A binder for this site had to cover a patch of mostly helical surface where flexible methionines and flat phenylalanines lie among charged and polar side chains. Burying the greasy groups can favor binding, but burying their polar neighbors without a partner carries a cost. The target was a protein annotated as viral A-type inclusion protein, from the Bacteroidota/Chlorobiota group, and the binder was a 116-residue nanobody.

Target sequence: MRLIFLYVFILISCESKVDTHQSNMELLDDVVNIHDELMVKMKDLKSLKNELTQDGVEPDNQLILELDNARSSMMKFMKKFSEDFQFDKYPMDRESYQDIDEKGLSIVNDKLKGQKKIVLEVSELFETSIANAEAAIKN

Starting nanobody: EVKLVESGGGLVQPGGSLRLSCAASGSLSDFAFMGWYRQTPGKQRDLVADIDSIGFKSYGDSVKGRFTISRDNTKNTVYLQMNSLKPEDTAVYYCYGLGFDDVEYWGQGTQVTVSS

A model of the two together, with the target as the first chain:
């Protein structure tokens, strides 16, 4: 019984405020870096859709639907991100770390994990839709 | 109904500066992108600058290093700081917004004239 409580206390003490903050910074960097890469590729979605349309591909073709879905998923990700985080608050304003408590850090950590999962799914939709459209155009 | 209202245009000498403002009647969080396009008579509207909802900024090639886009969420306003202005920057400047539903919004435009 005492050893079990000592192990739980030791595990809890390893989850310091500083460790959670460092995890938040790494997660935020991952999410923002993926977002910025996708932003560069947004023009590819539009350009490929325009080229397919000029080649006579109909709006309900799977290639067009996948490009549209990639764009729509990016918009949904960006909307969710802006609902969860604001420019002048933690974690976007890293100086606000001085004013946030451990519970607040943990809430942000959970949100950033969710955001990373979402943006990775969007990245996959970009990769697949672009690759399929490029293959079709080269034929 | 969302409305975008530009202000801050005018006449300025070459090398001068202007700051354009675009006030939105809704929240800036309703837009995936906000920014500025410009148009000269007989030409298409060209991207000047935009900022997305996460803070990614894009600039037209001819204005990079001279213009800066920014936002103030408490005032629901996007700004364009225009420095080192040239006669070729003379145009009508339109505030632009793209909603998360892909709906486009345009302001009425503000004239910027760079001349002696």
């Amino acid at each position: 019984m005492r050893l079990i409580f000592l192990y739980v206390f030791i595990l809890i003490s390893c989850e310091s405020k500083v460790d959670t903050h460092q995890s938040n910074m790494e997660l935020l960097d991952d999410v923002v870096n993926i977002h910025d890469e996708l932003m560069v590729k947004m023009k590819d979605l539009k350009s490929l859709k325009n080229e397919l349309t000029q080649d006579g591909v109909e709006p309900d073709n799977q290639l067009i639907l996948e490009l549209d879905n990639a764009r729509s998923s990016m918009m949904k990700f960006m909307k969710k991100f802006s609902e969860d985080f604001q420019f002048d608050k933690y974690p976007m304003d890293r100086e606000s770390y001085q004013d946030i408590d451990e519970k607040g850090l943990s809430i942000v950590n959970d949100k950033l994990k969710g955001q990373k999962k979402i943006v990775l799914e969007v990245s996959e939709l970009f990769e697949t839709s672009i690759a399929n459209a490029e293959a079709a155009i080269k034929n | 109904e969302v409305k975008l209202v530009e202000s801050g245009g005018g006449l300025v000498q070459p090398g001068g500066s202007l700051r354009l403002s675009c006030a939105a009647s809704g929240s800036l969080s309703d837009f995936a992108f906000m920014g500025w396009y410009r148009q000269t008579p007989g030409k298409q509207r060209d991207l000047v600058a935009d900022i997305d909802s996460i803070g990614f900024k894009s600039y037209g090639d001819s204005v990079k290093g001279r213009f800066t886009i920014s936002r103030d969420n408490t005032k629901n306003t996007v700004y364009l700081q225009m420095n080192s202005l040239k006669p070729e920057d003379t145009a009508v400047y339109y505030c632009y917004g793209l909603g998360f539903d892909d709906v486009e919004y345009w302001g009425q435009g503000t004239q910027v004239t760079v001349s002696s």

All structures and effects on binding here were computed, and none has been tested experimentally. Residues are numbered sequentially along each chain, with no antibody numbering scheme. Mutated residues always belong to the nanobody, and the partners they touch belong to the target. Each design was built from the current lead, the best design up to that point.

The first design put aspartate in place of Phe100, a CDR3 residue that lay against the target's Met75, Met78 and Lys79. Introducing it was predicted to lower binding sharply. No reliable binding pose emerged. A small, charged carboxylate was probably a poor substitute for a ring among methionines, even with a lysine nearby.

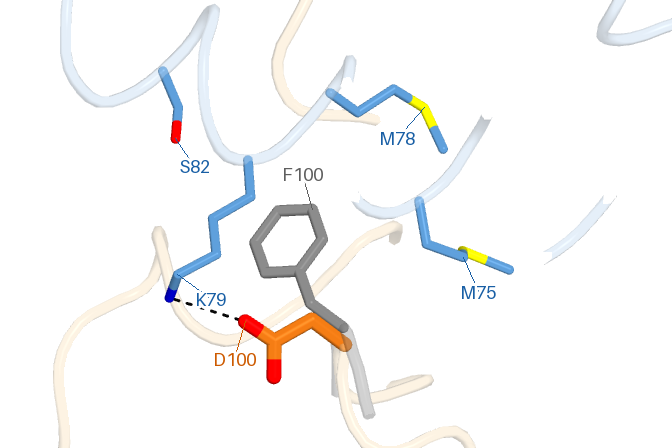
Aspartate in place of Phe100 near Met75, Met78, Lys79 and Ser82, with the old side chain gray, the new one orange and the target's residues blue. These views use one predicted model apiece and draw its polar contacts as dashes; the description keeps to bonds found in a majority of the models.

The next design combined phenylalanine in place of Ala32, tryptophan in place of Phe33 and aspartate in place of Phe100. In CDR1, Ala32 had touched Met75, while Phe33 had rested on Met39 and Met78. In the model, this variant engaged the target far less strongly than the starting nanobody did, and its position was uncertain. The aspartate alone had done as much, so little could be learned about the larger CDR1 residues.

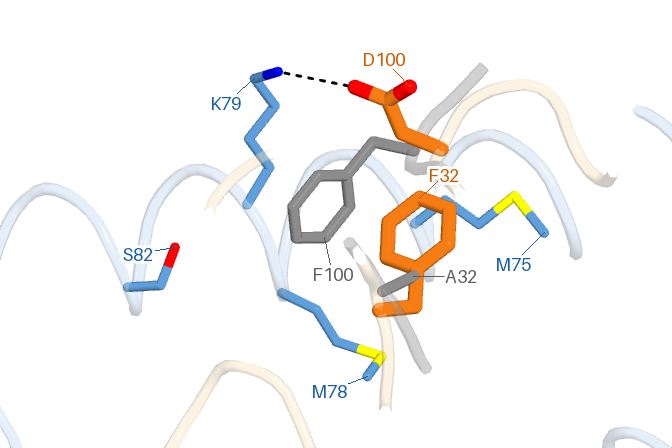
Phenylalanine in place of Ala32 and aspartate in place of Phe100, with the target's Met75, Met78, Lys79 and Ser82.

In CDR2, leucine went in place of Phe56, whose ring covered His35, Asp36 and Met39. According to the prediction, this made the binder worse at holding the target. Leucine reached the same residues, and the binder's Leu98 picked up a contact with Met75. Hydrophobicity alone apparently fell short here, perhaps because a branched side chain fits this surface less closely than a flat ring.

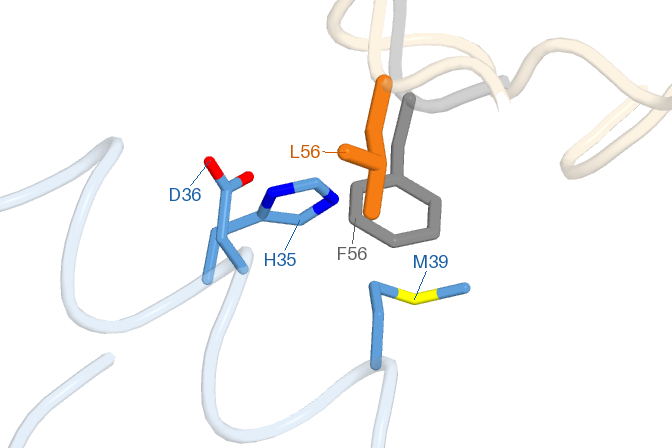
Leucine in place of Phe56, beside the target's His35, Asp36 and Met39.

Tyrosine in place of Phe56 added a hydroxyl to the ring over His35, Asp36 and Met39. Set against the starting nanobody, its predicted binding was judged better, and it became the current lead. The partners were unchanged and no new hydrogen bond appeared, so the contacts did not explain the gain. A ring with a polar edge may simply suit this partly polar surface.

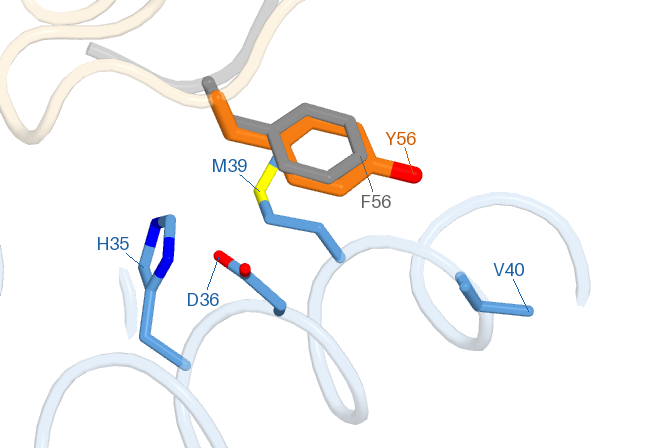
Tyrosine in place of Phe56, with the target's His35, Asp36, Met39 and Val40.

Aspartate in place of Phe100 was then tried on the Tyr56 lead, where the phenylalanine touched Met78 and Lys79. The calculation marked this as probably a much worse binder. Aspartate stayed against Lys79, without forming a salt bridge, and lost Met78. The binder's framework Asn73 gained a contact with Phe87, but that apparently did not make up for the missing ring.

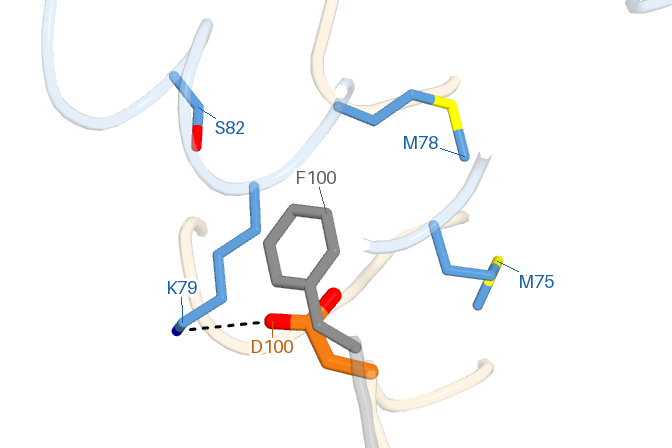
Aspartate in place of Phe100 in the Tyr56 background, with the target's Met75, Met78, Lys79 and Ser82.

Another CDR3 design placed tryptophan in place of Leu98, which leaned on Met75. Relative to the current lead, it was predicted to bind far worse. Tryptophan kept Met75 and also reached the target's Met42 and Arg71. Touching more residues did not mean a better fit: the bulky indole may have crowded the area where the binder's Asp102 paired with that arginine.

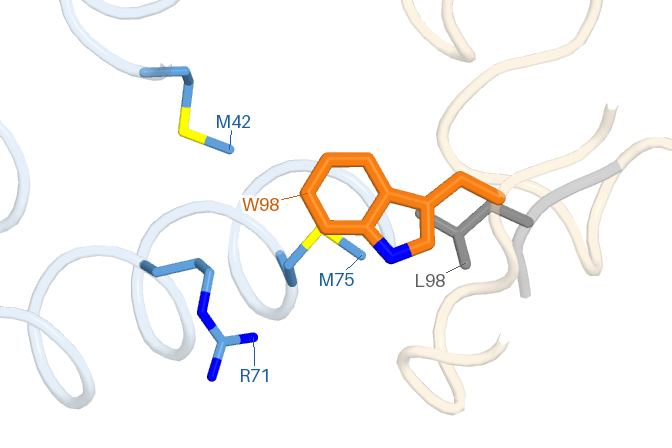
Tryptophan in place of Leu98, among the target's Met42, Arg71 and Met75.

Two CDR2 mutations came together next, tryptophan in place of Asp52 and phenylalanine in place of Ile54. Asp52 had hydrogen-bonded to His35 and touched Met78, while Ile54 sat among His35, Phe77, Met78 and Phe81. Introducing the pair was expected to weaken binding greatly. The pose shifted, with Trp52 against His35, Phe77 and Phe81. Phe54 moved to Phe81, Ser82, Phe87 and Met92, making a backbone hydrogen bond with Phe87. The hydrogen bond to His35 disappeared, the binder's Tyr56 traded His35 and Met39 for Val32, and its Ala32 left Met75. The two rings together were probably too large for the original arrangement.

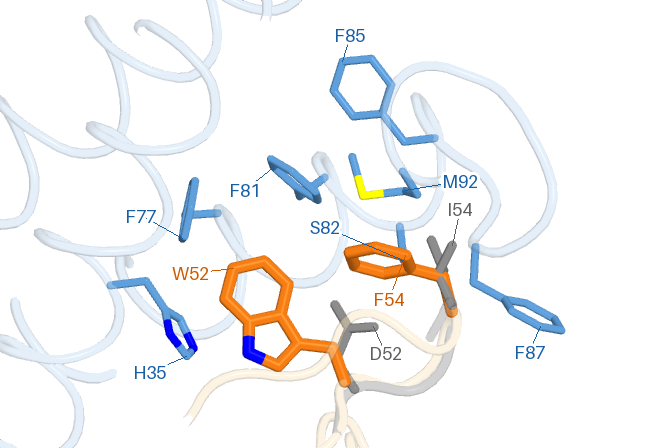
Tryptophan in place of Asp52 and phenylalanine in place of Ile54, with the old binder laid onto the new pose near the target's His35, Phe77, Phe81 and Phe87.

The following design had glutamine in place of Asp52, leucine in place of Ser53 and leucine in place of Tyr56. The old residues had supplied hydrogen bonds to His35 and Ser82 and the ring over His35, Asp36 and Met39, respectively. As modeled, the variant engaged the target much less strongly than the current lead did. Gln52 still bonded to His35 but lost Met78, Leu53 merely touched Ser82, and Leu56 lay on Val32 and Asp36. The binder's Phe33 also lost Met78, and its Ile54 lost Phe77. Leucine at 56 had already been unfavorable alone, though all three mutations could have contributed.

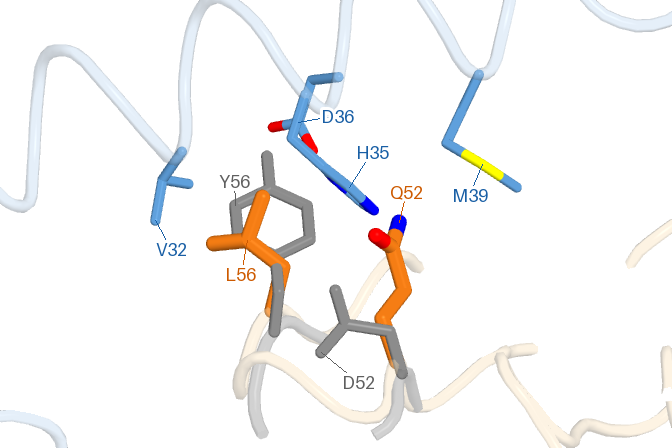
Glutamine in place of Asp52 and leucine in place of Tyr56, with the old binder laid onto the new pose by the target's Val32, His35, Asp36 and Met39.

Next came asparagine in place of Ile54, tyrosine in place of Phe100 and leucine in place of Asp102. Ile54 had nestled against Phe77, Phe81 and their neighbors, Phe100 had covered Met78 and Lys79, and Asp102 had formed a salt bridge with the target's Arg71. According to the prediction, the combination made the binder far worse at holding the target. It had no dependable pose. Putting an amide in a greasy spot and removing a charge pair were both plausible costs, but neither was isolated.

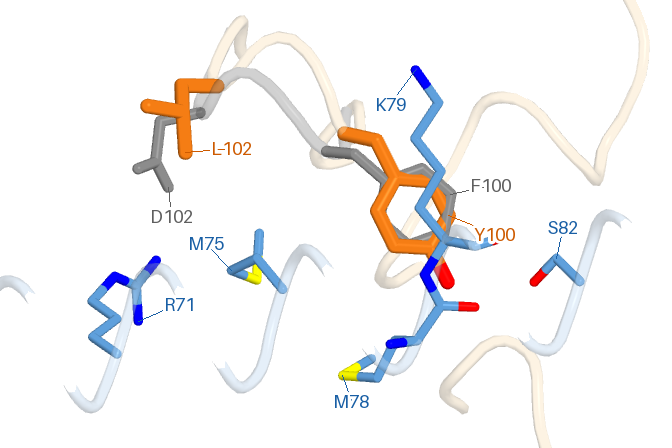
Tyrosine in place of Phe100 and leucine in place of Asp102, laid onto the earlier pose beside the target's Arg71, Met75, Met78, Lys79 and Ser82.

A single mutation then put tyrosine in place of Ile54, the residue among His35, Phe77, Met78 and Phe81. Compared with the current lead, its computed binding was judged far worse. Tyrosine retained only His35 and Phe81. The long, rigid ring probably could not settle where the compact isoleucine had, despite the aromatic surroundings.

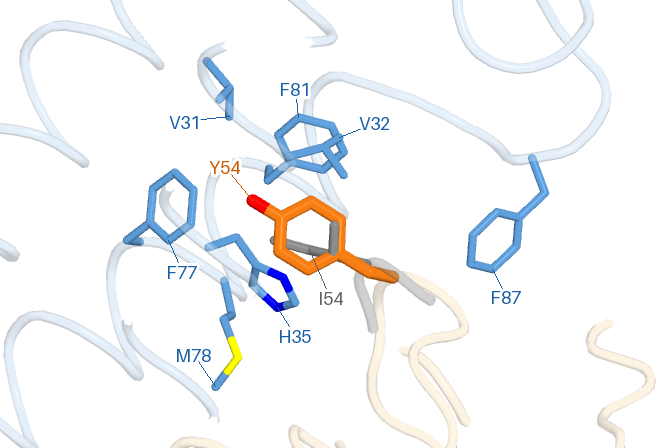
Tyrosine in place of Ile54, near the target's His35, Phe77, Met78 and Phe81.

Phenylalanine in place of Asp52 was paired with aspartate in place of Phe100, changing the partner of His35 and the ring on Lys79, both of which also touched Met78. The prediction pointed to a much poorer binder. The model could not place it with confidence. Asp100 was enough to account for that, leaving the effect of Phe52 unknown.

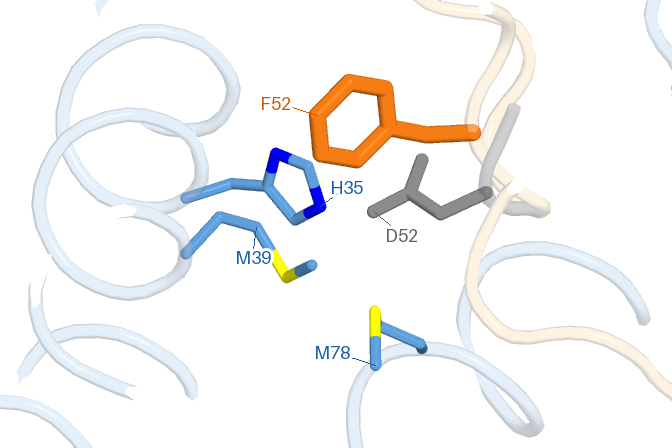
Phenylalanine in place of Asp52, with the target's His35, Met39 and Met78.

Serine in place of Tyr56 left a hydroxyl where the ring had spanned His35, Asp36 and Met39. Relative to the current lead, this design was expected to bind far worse. Serine formed a hydrogen bond with Asp36 but gave up the packing. One polar bond evidently did not repay the loss of so much covered surface.

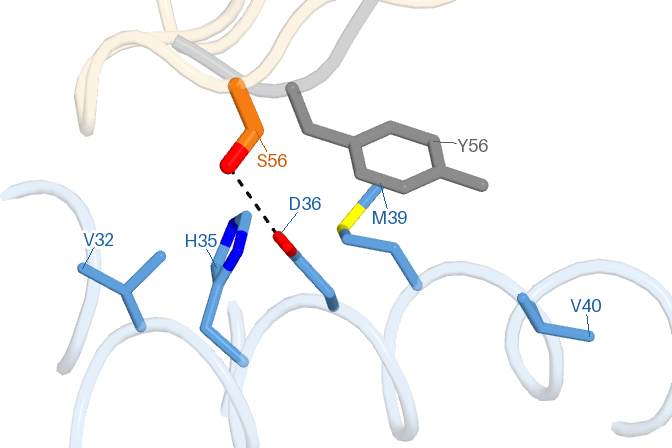
Serine in place of Tyr56, near the target's His35, Asp36 and Met39.

Another design carried glutamine in place of Asp52, tryptophan in place of Tyr56 and methionine in place of Phe100. Between them, the old residues had touched His35, Asp36, Met39, Met78 and Lys79. Introducing all three was predicted to cut binding steeply. No trustworthy pose was found, so the loss could not be traced to any one mutation.

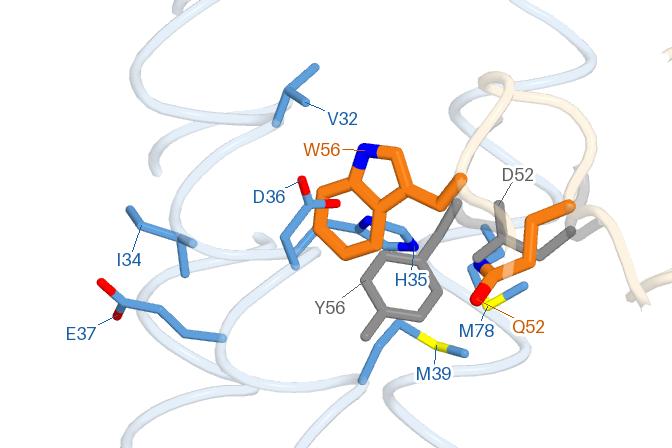
Glutamine in place of Asp52 and tryptophan in place of Tyr56, laid onto the earlier pose near the target's His35, Asp36, Met39 and Met78.

Leucine in place of Ala32 came with serine in place of Gly99. The alanine had rested on Met75, which the glycine only grazed. This variant was computed to engage the target far less strongly than the current lead did. Ser99 remained marginal, while Leu32 reached both Met75 and Met78, and the binder's Phe33 lost Met78. Leucine may have displaced a useful neighbor, though serine could also have altered the shape of CDR3.

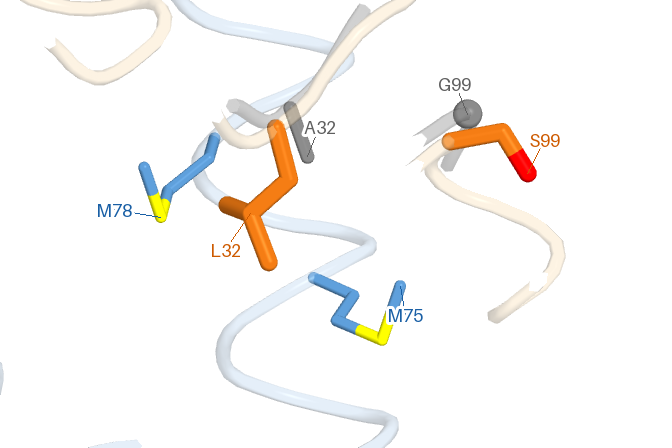
Leucine in place of Ala32 and serine in place of Gly99, by the target's Met75 and Met78.

Isoleucine in place of Ser53 was combined with tyrosine in place of Phe100. Ser53 had hydrogen-bonded to Ser82, and Phe100 had lain on Met78 and Lys79. According to the prediction, the pair made the binder better at holding the target, and this design became the current lead, with Tyr56 retained. Tyr100 kept the ring's contacts and took over hydrogen bonding to Ser82. Ile53 packed against Ser82 and Met78, while the binder's Ile54 let go of Met78. The two mutations may have complemented each other, adding nonpolar contact while keeping Ser82 partnered, but their shares were unknown.

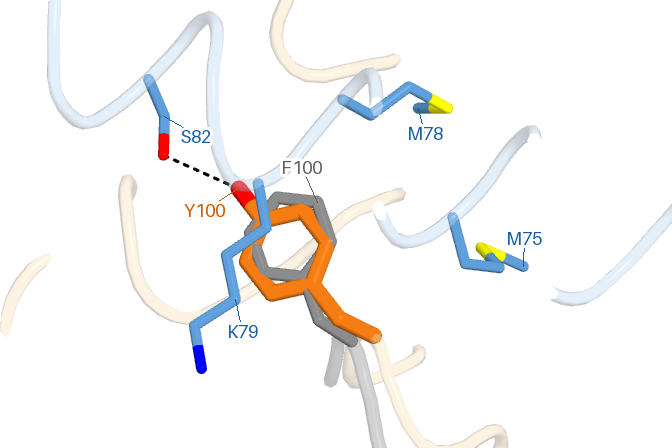
Tyrosine in place of Phe100, with the target's Met75, Met78, Lys79 and Ser82.

On that lead came arginine in place of Ile53, phenylalanine in place of Ile54 and glutamate in place of Tyr100. The old residues had covered His35, Phe77, Met78, Lys79, Phe81 and Ser82. Against the current lead, predicted binding was judged much worse, and no convincing pose formed. Two charges near Met78 and a ring at 54 echoed earlier losses, although no single cause could be picked out.

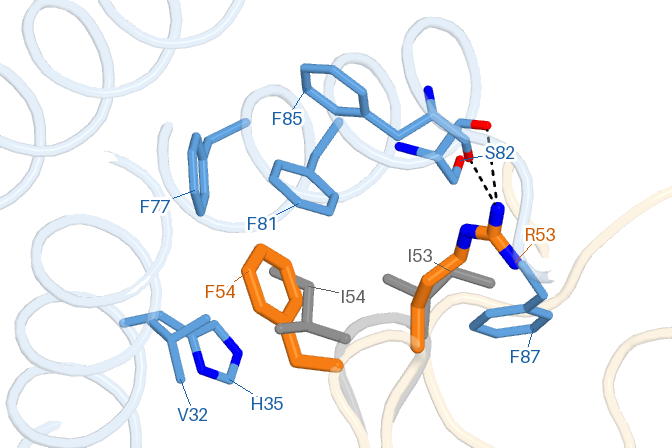
Arginine in place of Ile53 and phenylalanine in place of Ile54, near the target's His35, Phe77, Phe81 and Ser82.

Lysine in place of Tyr56 brought a positive charge to the position over His35, Asp36 and Met39. The model flagged it as probably a far weaker binder. Lysine touched His35 and Asp36, but made no salt bridge and lost Met39. Its thin, flexible chain likely could not stand in for the broad ring.

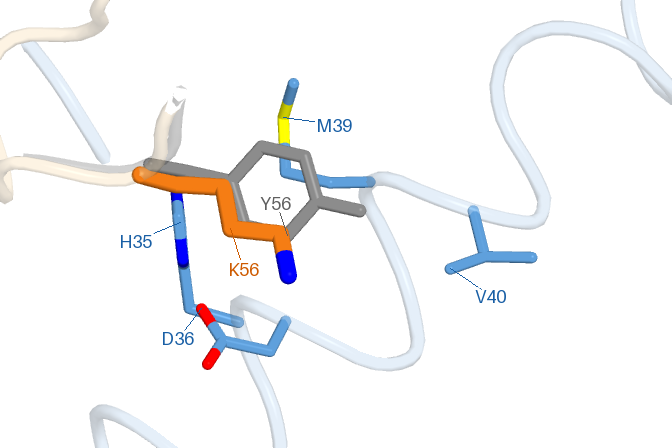
Lysine in place of Tyr56, beside the target's His35, Asp36, Met39 and Val40.

A further design had isoleucine in place of Met34, asparagine in place of Asp52 and methionine in place of Gly99. Of the old residues, only Asp52 made steady contact, bonding to His35 and touching Met78. Relative to the current lead, the variant was predicted to bind better, and all three mutations were kept. Asn52 preserved both interactions, Ile34 made no lasting contact, and Met99 just brushed Met75. The contacts did not explain the improvement. A neutral amide may be easier to bury than a carboxylate, or the other mutations may have steadied the loops.

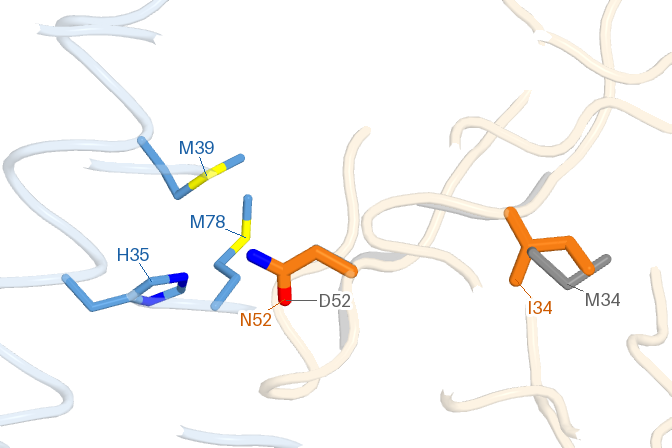
Asparagine in place of Asp52 and isoleucine in place of Met34, with the target's His35, Met39 and Met78.

That design was the best overall, with a confidently modeled interface and far better predicted binding than the start. It carried Ile34, Asn52, Ile53, Tyr56, Met99 and Tyr100.

Final nanobody: EVKLVESGGGLVQPGGSLRLSCAASGSLSDFAFIGWYRQTPGKQRDLVADINIIGYKSYGDSVKGRFTISRDNTKNTVYLQMNSLKPEDTAVYYCYGLMYDDVEYWGQGTQVTVSS

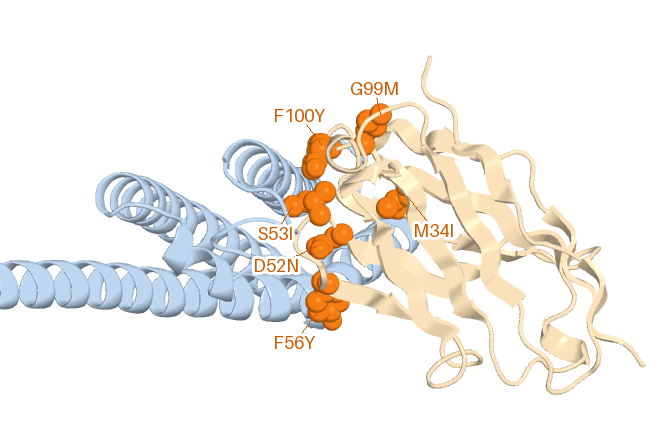
The whole final complex, with the target pale blue, the binder pale orange and side chains that differ from the start shown as orange spheres.

For this target, the predictions favored aromatic rings at two binder positions: tyrosine at 56, over His35, Asp36 and Met39, and phenylalanine or tyrosine at 100, over Met78 and Lys79. Tyr100, with its bond to Ser82, did best in company with Ile53. Between these rings, the best models kept a short hydrogen-bonding residue at 52 for His35 and a compact hydrophobe at 54 for Phe77 and Phe81. They also retained the binder's Ala32 and Leu98 on Met75, Phe33 on Met39 and Met78, and Asp102 paired with the target's Arg71, though of these only Leu98 was mutated alone. The binder's own Arg71 and Asn73 rested on Phe87.

The predictions disfavored leucine, serine or lysine at 56, aspartate at 100, tyrosine at 54 and tryptophan at 98. Residues larger than asparagine at 52 also fared poorly, but only ever in combinations. In these models, the target favored keeping its methionines covered by side chains that fit the existing pose, and extra bulk, a lone hydrogen bond or a nearby opposite charge did not make up for losing that fit.